# Designing a nanobody against a DUF1858 domain-containing protein

The target is a bacterial DUF1858 domain-containing protein: MITRDMEIEDLAQDYPKAIGLLMKKGIVCIQCGTPIWGTLEDVARRKGVEDVDTLVAELNEALSEEN

The starting nanobody, numbered sequentially like the target: QVQLVESGGGLVQAGDSLRVSCAGSGFTFSDYYMGWFRQAPGKEREFVASINDGGKIYYADSVRGRFTISRDNAESMMYLQMNSLKPEDTAVYYCAADNVKRDYSSGYESDVYWGQGTQVTVSS

Predicted structure:
């Protein structure tokens, strides 16, 4: 289960579907030649996400829909 | 003022090993996420390895098992030991540092600090 305190680098290793969704939302870019460092909350807030709880819930819901 | 300086690059043959170093100054080394990126001619810069402020290490799949990242916070040094080098490892290697815990209230992007790069050339 994804939490707001998870490192983005751990999400990239452990939850490829979730990292794909974060890329679609413009929150992370794995292949842009820049670091993806920080927790989910740190990176999301840096990108202007105000409601991190809703983002986390959306990611976990998407993982439940994927087998 | 944050400064990062890479060194130790050079020309080697395929299968050789090489160690590159990154010297940091102007910051508390242990507070920063740090890592290595590389850029080959005509290609985008790509991630190689990182070591976070808690000491956790991450590698790109293309280098896992061949490269080893480490840091020495007392000496303000980060290292990349590169074993079993291949011609496709040829690139300028950059160290990077970021204090990801910055205040978000101003709506700014994080400031990533970069070194000047060190050239690694692997001949076949």
């Amino acid at each position: 289960m994804i939490t707001r305190d998870m490192e983005i680098e751990d999400l990239a290793q452990d939850y490829p579907k979730a990292i794909g969704l974060l890329m679609k939302k413009g929150i992370v870019c794995i292949q842009c030649g820049t670091p993806i460092w920080g927790t989910l909350e740190d990176v999301a807030r840096r990108k202007g996400v105000e409601d991190v709880d809703t983002l986390v819930a959306e990611l976990n819901e998407a993982l439940s829909e994927e087998n | 003022q944050v400064q990062l300086v890479e060194s130790g690059g050079g020309l080697v043959q395929a299968g050789d090993s090489l160690r590159v170093s990154c010297a940091g100054s102007g910051f508390t080394f242990s507070d920063y996420y740090m890592g290595w990126f590389r850029q080959a001619p005509g290609k985008e810069r790509e991630f190689v390895a990182s070591i976070n402020d808690g000491g956790k290490i991450y590698y790109a799949d293309s280098v896992r098992g061949r490269f080893t990242i480490s840091r020495d916070n007392a000496e303000s040094m980060m290292y990349l030991q590169m074993n079993s080098l291949k011609p496709e490892d040829t690139a300028v290697y950059y160290c990077a540092a970021d204090n990801v815990k910055r205040d978000y209230s101003s709506g700014y992007e994080s400031d990533v600090y970069w070194g000047q790069g060190t050239q690694v050339t692997v001949s076949s």

All structures and binding outcomes here come from computation, not measurement.

## Round 1

The nanobody gets valine in place of Met34 (CDR1), threonine in place of Asp53 (CDR2) and tyrosine in place of Glu109 (CDR3). Met34 grazes target Trp37, Asp53 has no lasting contact, and Glu109 forms a salt bridge with target Lys47. Do these swaps tighten or loosen the modelled complex?

Prediction: They tighten it, and this variant becomes the parent, the design to beat.

Tyr109 lies against target Arg45 and Arg46 and hydrogen-bonds to the former's backbone, while binder Tyr104 leaves Arg46. Val34 still grazes Trp37 and Thr53 adds no contact. Tyrosine suits arginine's flat group, but this round cannot separate the swaps.

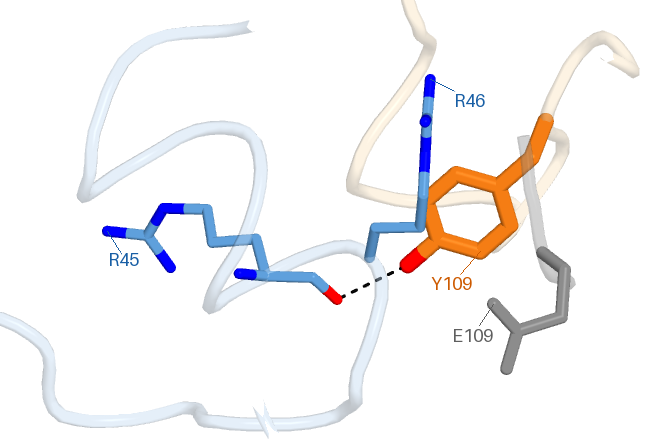
Tyrosine (orange) in place of Glu109 (gray), with target Arg45 and Arg46 (blue). These views use one predicted model apiece and draw its polar contacts as dashes; the text counts only contacts that most of the models share.

## Round 2

Next come phenylalanine in place of Tyr33 (CDR1) and asparagine in place of Lys56 (CDR2). Tyr33 hydrogen-bonds to target Glu7 and rests against Glu7, Trp37 and Gly38; Lys56 pairs with target Asp10. Is this beneficial, detrimental or neutral?

Prediction: Strongly detrimental. The parent stays.

No reliable binding arrangement emerges. Losing the hydroxyl, the positive charge or both plausibly leaves the target's acidic patch short of partners.

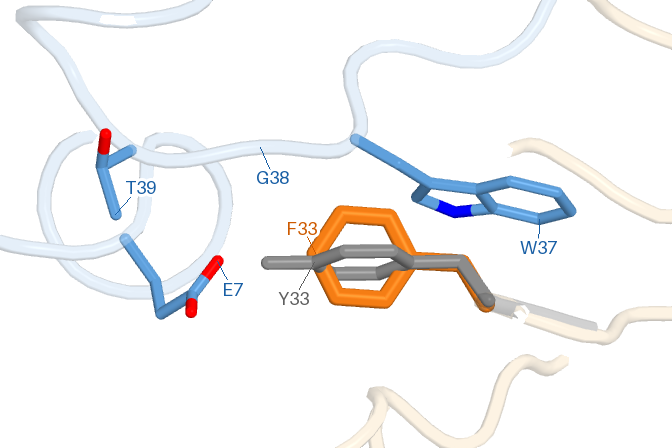
Phenylalanine in place of Tyr33, with target Glu7, Trp37 and Gly38.

## Round 3

CDR3 takes lysine in place of Asp98 and leucine in place of Val100. Asp98 touches target Trp37 and forms a salt bridge with Arg46; Val100 meets target Gly38. If built, would this variant beat the parent?

Prediction: Probably not; it would fall far short, so it is dropped.

The model cannot place it with confidence. Lysine may repel Arg46, and leucine may crowd the target's surface.

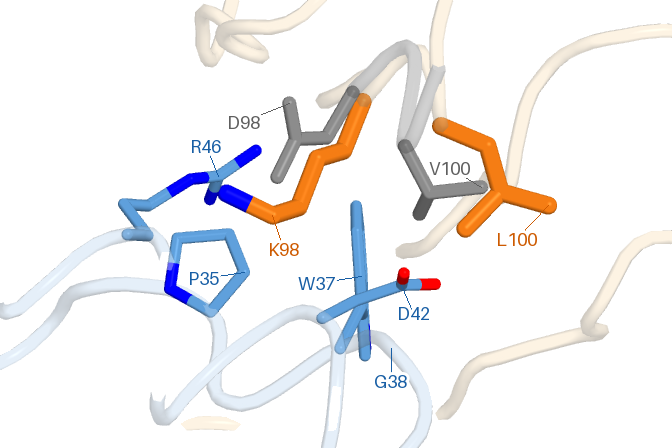
Lysine and leucine in place of Asp98 and Val100, with target Trp37, Gly38 and Arg46.

## Round 4

Here we try asparagine in place of Tyr58 (CDR2) and lysine in place of Ala97 (CDR3). Tyr58 covers target Glu9, Asp10 and Gln13, hydrogen-bonding to Asp10; Ala97 only brushes target Trp37. Does the association become less stable?

Prediction: Yes, much less. Neither swap is kept.

The binding position becomes uncertain. Asparagine probably cannot span what the ring covers, and lysine may not fit in alanine's space.

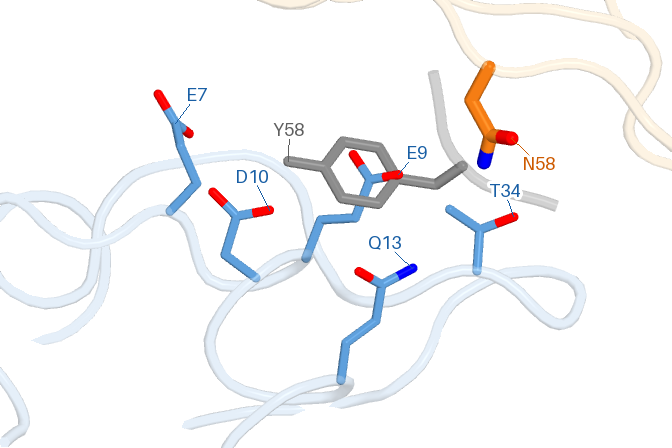
Asparagine in place of Tyr58, with target Glu9, Asp10 and Gln13.

## Round 5

The only swap is alanine in place of Ser110, a CDR3 residue at the fringe of target Arg46. Would the variant bind more weakly or more strongly than the parent?

Prediction: Probably neither; they are roughly equal, and serine stays.

Alanine makes the same glancing contact, suggesting that the hydroxyl contributes little.

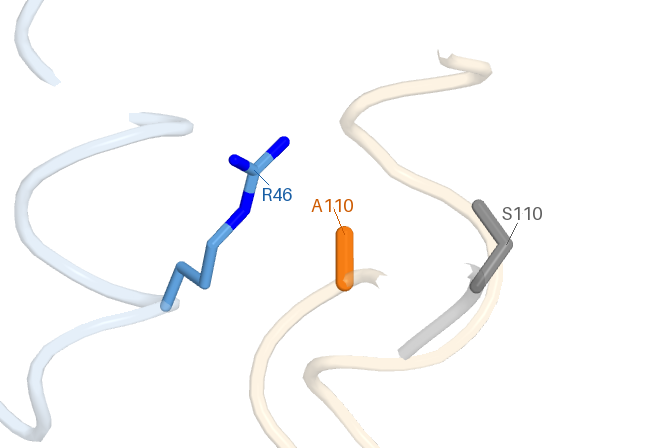
Alanine in place of Ser110, with target Arg46.

## Round 6

Now consider leucine in place of Tyr33 and tyrosine in place of Asp98. Both original residues touch target Trp37, and their polar ends engage target Glu7 and Arg46, respectively. Claim: this variant is a better binder. Agree or disagree?

Prediction: Disagree; it binds far worse and is discarded.

No dependable complex results. Leucine cannot hydrogen-bond to Glu7 and tyrosine cannot form a salt bridge with Arg46, so either could be responsible.

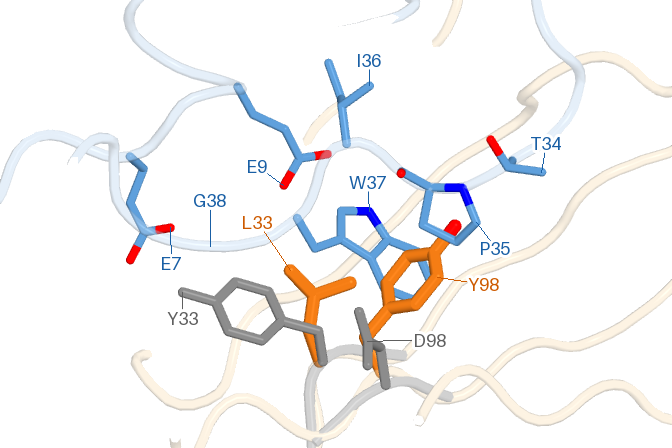
Leucine and tyrosine in place of Tyr33 and Asp98, with target Glu7 and Trp37.

## Round 7

CDR3 receives proline in place of Val100, which sits against target Gly38. Does the computed complex tighten or loosen?

Prediction: It tightens, giving a new parent.

Pro100 reaches both target Trp37 and Gly38, and the backbone of binder Asn99 gains a hydrogen bond to target Arg46. Proline's ring restricts the backbone, so it may hold the loop in a shape that fits this surface.

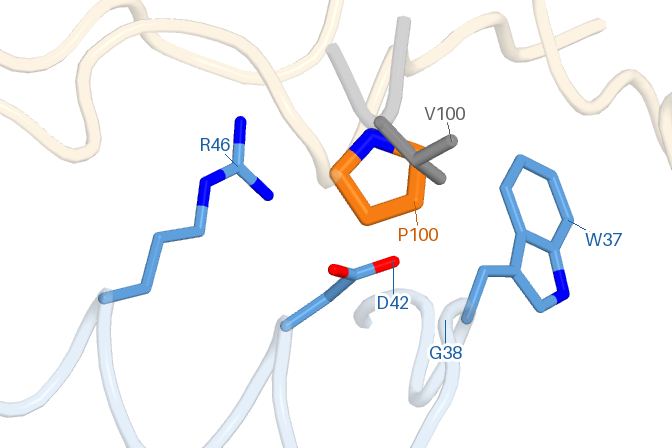
Proline in place of Val100, with target Trp37, Gly38 and Arg46.

## Round 8

This round puts arginine in place of Tyr104 (CDR3), which lies against target Asp42 and Arg45 and hydrogen-bonds to Asp42. Which label fits: beneficial, detrimental or neutral?

Prediction: Neutral. The parent is retained.

Arg104 forms a salt bridge with Asp42 but brings positive charge close to target Arg45. The effects may cancel, or contacts from this position may simply matter little.

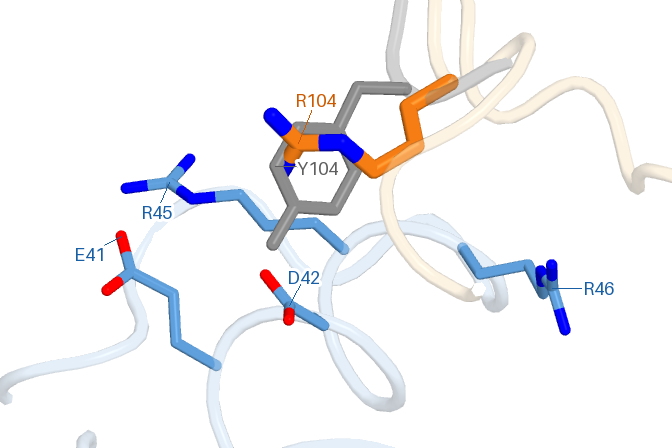
Arginine in place of Tyr104, with target Asp42 and Arg45.

## Round 9

CDR2 gets glycine in place of Ser50, which hydrogen-bonds to target Glu9 and touches Trp37. Would this variant outdo the parent?

Prediction: Probably not; it would fall short, so serine remains.

Gly50 has no lasting contact with the target. Unlike Ser110, this serine has a hydroxyl with a partner, and losing that bond and the fit against Trp37 likely explains the drop.

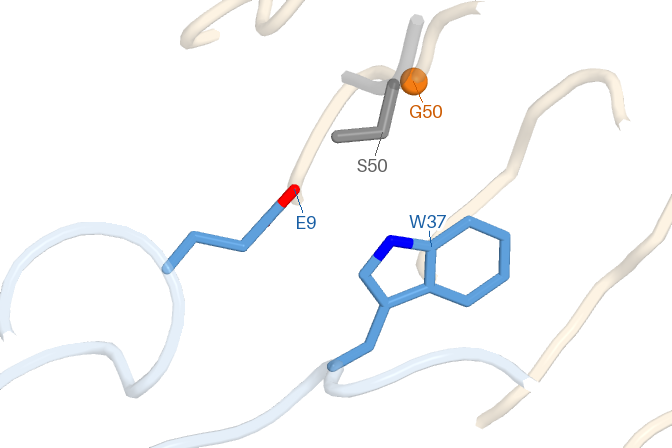
Glycine in place of Ser50, with target Glu9 and Trp37.

## Round 10

CDR1 takes phenylalanine in place of Tyr33 and alanine in place of Gly35. Tyr33 bonds to target Glu7 and lies over Trp37 and Gly38, while Gly35 just skims Trp37. Is the association destabilized?

Prediction: Yes, severely. The parent stands.

The model finds no convincing placement. Every variant lacking the Tyr33 hydroxyl fares badly, which points to the Glu7 bond, but each carries a second swap. Here, alanine's methyl could also crowd Trp37.

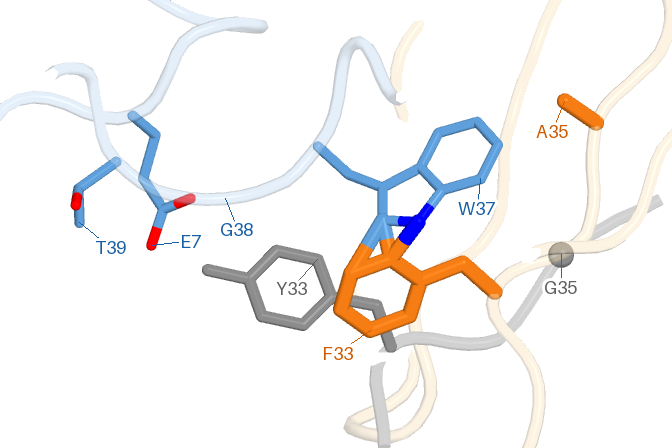
Phenylalanine in place of Tyr33 and alanine in place of Gly35, with target Glu7 and Trp37.

## Round 11

The swaps are serine in place of Tyr58, threonine in place of Pro100 and alanine in place of Tyr104. On the target, Tyr58 contacts Glu9 and Asp10, Pro100 contacts Trp37 and Gly38, and Tyr104 contacts Asp42 and Arg45. Is binding weaker or stronger?

Prediction: Much weaker, most likely. None is carried forward.

The arrangement cannot be trusted. Shrinking Tyr58 is a suspect, as in round 4, though the loss of proline's rigidity may contribute.

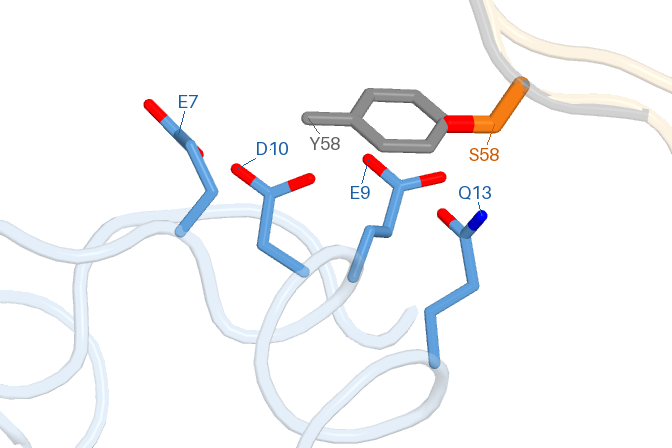
Serine in place of Tyr58, with target Glu9, Asp10 and Gln13.

## Round 12

We now test tyrosine in place of Asp98 alone. The aspartate touches target Trp37 and pairs with Arg46. Claim: the variant improves on the parent. Do you agree?

Prediction: Disagree; it binds far worse, and aspartate stays.

Tyr98 still touches Trp37, but the salt bridge is gone. Binder Tyr33 and Pro100 lose target Gly38, and binder Asn99 loses its backbone bond to Arg46. The small acidic side chain appears to let its neighbours seat properly.

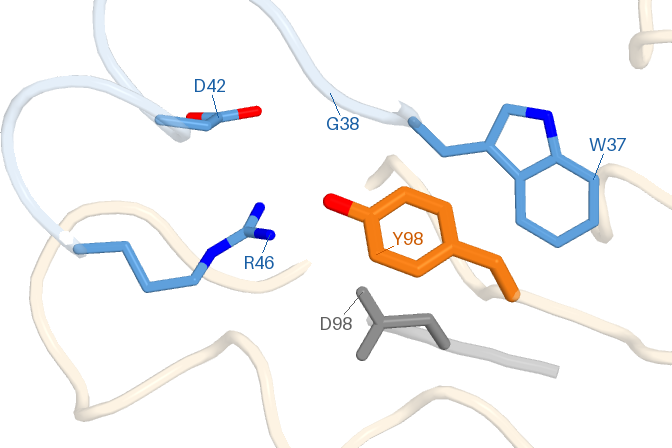
Tyrosine in place of Asp98, with target Trp37, Gly38 and Arg46.

## Round 13

This variant has arginine in place of Ile57 (CDR2) and glutamate in place of Tyr104. Ile57 makes no steady contact; Tyr104 engages target Asp42 and Arg45. Does the modelled complex become tighter or looser?

Prediction: Tighter. Both swaps enter the parent.

Neither new residue holds onto the target, and binder Asn99 loses its backbone bond to target Arg46. The contacts do not explain the gain, and neither swap can take the credit alone.

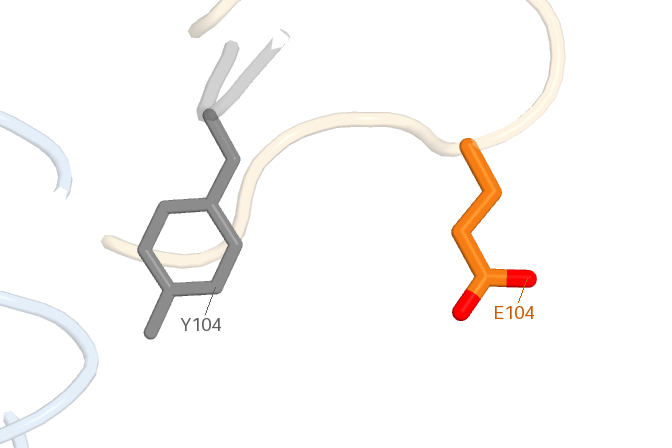
Glutamate in place of Tyr104, with no target residue near enough to draw.

## Round 14

Take glutamate in place of Tyr109, which now rests on target Arg46. Is restoring the starting residue beneficial, detrimental or neutral?

Prediction: Detrimental, so tyrosine is kept.

Glu109 finds no steady partner. Arg46 loses a hydrogen bond to the backbone of binder Ser110 and gains one to that of Asn99. A ring seems to serve better here than a negative charge, even beside arginine.

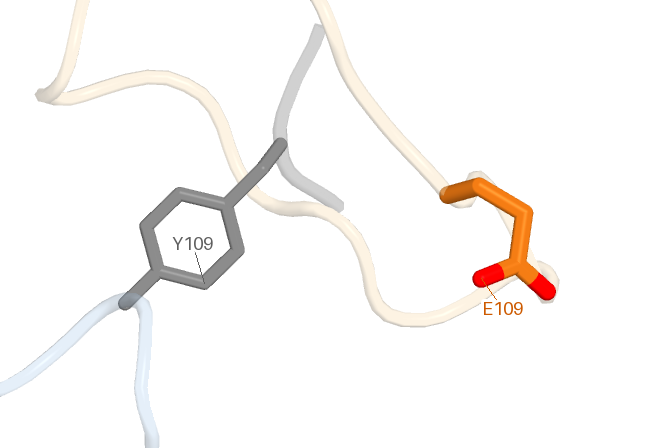
Glutamate in place of Tyr109, with no target residue close enough to show.

## Round 15

Now valine in place of Pro100 accompanies glutamate in place of Tyr109. Pro100 meets target Gly38 and Asp42, and Tyr109 meets target Arg46. Would this variant beat the parent?

Prediction: Probably not; it would trail far behind and is set aside.

Val100 touches Gly38, Asp42 and Arg46, while Glu109 stays unengaged. Binder Lys101 loses its salt bridge with Asp42, and Ser110 its backbone bond to Arg46. The drop exceeds that in round 14, supporting the idea that proline helps by shaping the loop.

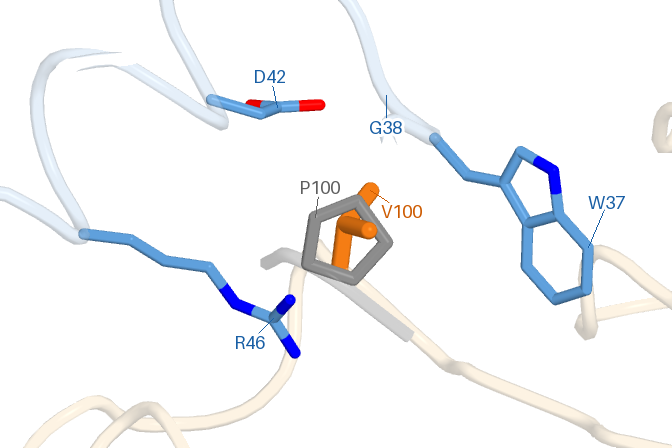
Valine in place of Pro100, with target Gly38, Asp42 and Arg46.

## Round 16

Consider tyrosine in place of Val34, histidine in place of Lys56 and phenylalanine in place of Tyr109. Val34 grazes target Trp37, Lys56 pairs with target Asp10, and Tyr109 lies on target Arg46. Does the association lose stability?

Prediction: Yes, a great deal. The parent is unchanged.

No credible placement is found. Mostly uncharged histidine may fail to pair with Asp10, or bulky Tyr34 may distort CDR1. Phenylalanine's own effect is unknown.

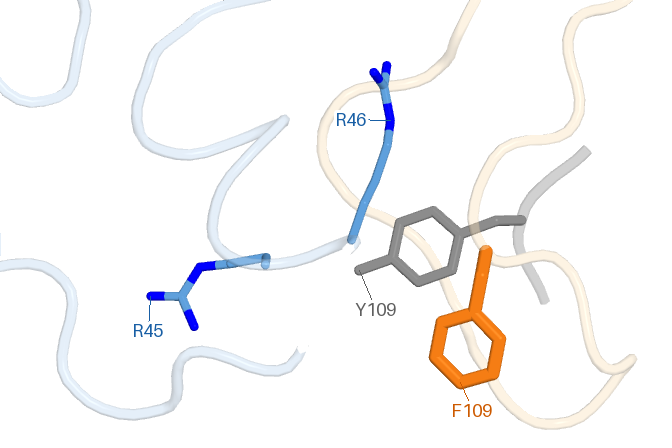
Phenylalanine in place of Tyr109, with target Arg45 and Arg46.

## What this target wants

The best design comes from round 13 and is predicted to bind far better than the start. It carries Val34, Thr53, Arg57, Pro100, Glu104 and Tyr109: QVQLVESGGGLVQAGDSLRVSCAGSGFTFSDYYVGWFRQAPGKEREFVASINTGGKRYYADSVRGRFTISRDNAESMMYLQMNSLKPEDTAVYYCAADNPKRDESSGYYSDVYWGQGTQVTVSS

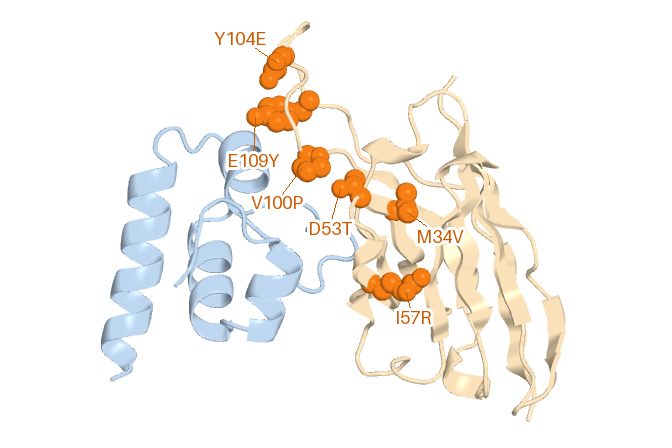
The final complex, with the target pale blue, the binder pale orange and the changed side chains as orange spheres.

The predictions favor close packing around target Trp37, supplied by binder Tyr33, Phe37, Ser50, Ala96 and Asp98. Binder Phe37, Val112 and Trp114 cover target Pro35, and binder Arg45 bonds to the backbone of target Gly33, though these contacts go untested.

The target's acidic patch appears to want hydrogen-bond donors and positive charge: binder Tyr33 for Glu7, Ser50 for Glu9, and Lys56 and Tyr58 for Asp10. Only Ser50 is tested alone.

In CDR3, the predictions favor a small acid at 98 and tyrosine at 109, both facing target Arg46, and rigid proline at 100, beside the Lys101 that pairs with target Asp42. Positions 104 and 110 tolerate change. The predictions argue against bulk or positive charge at 98, glutamate at 109, and removing the polar groups that meet the acidic patch.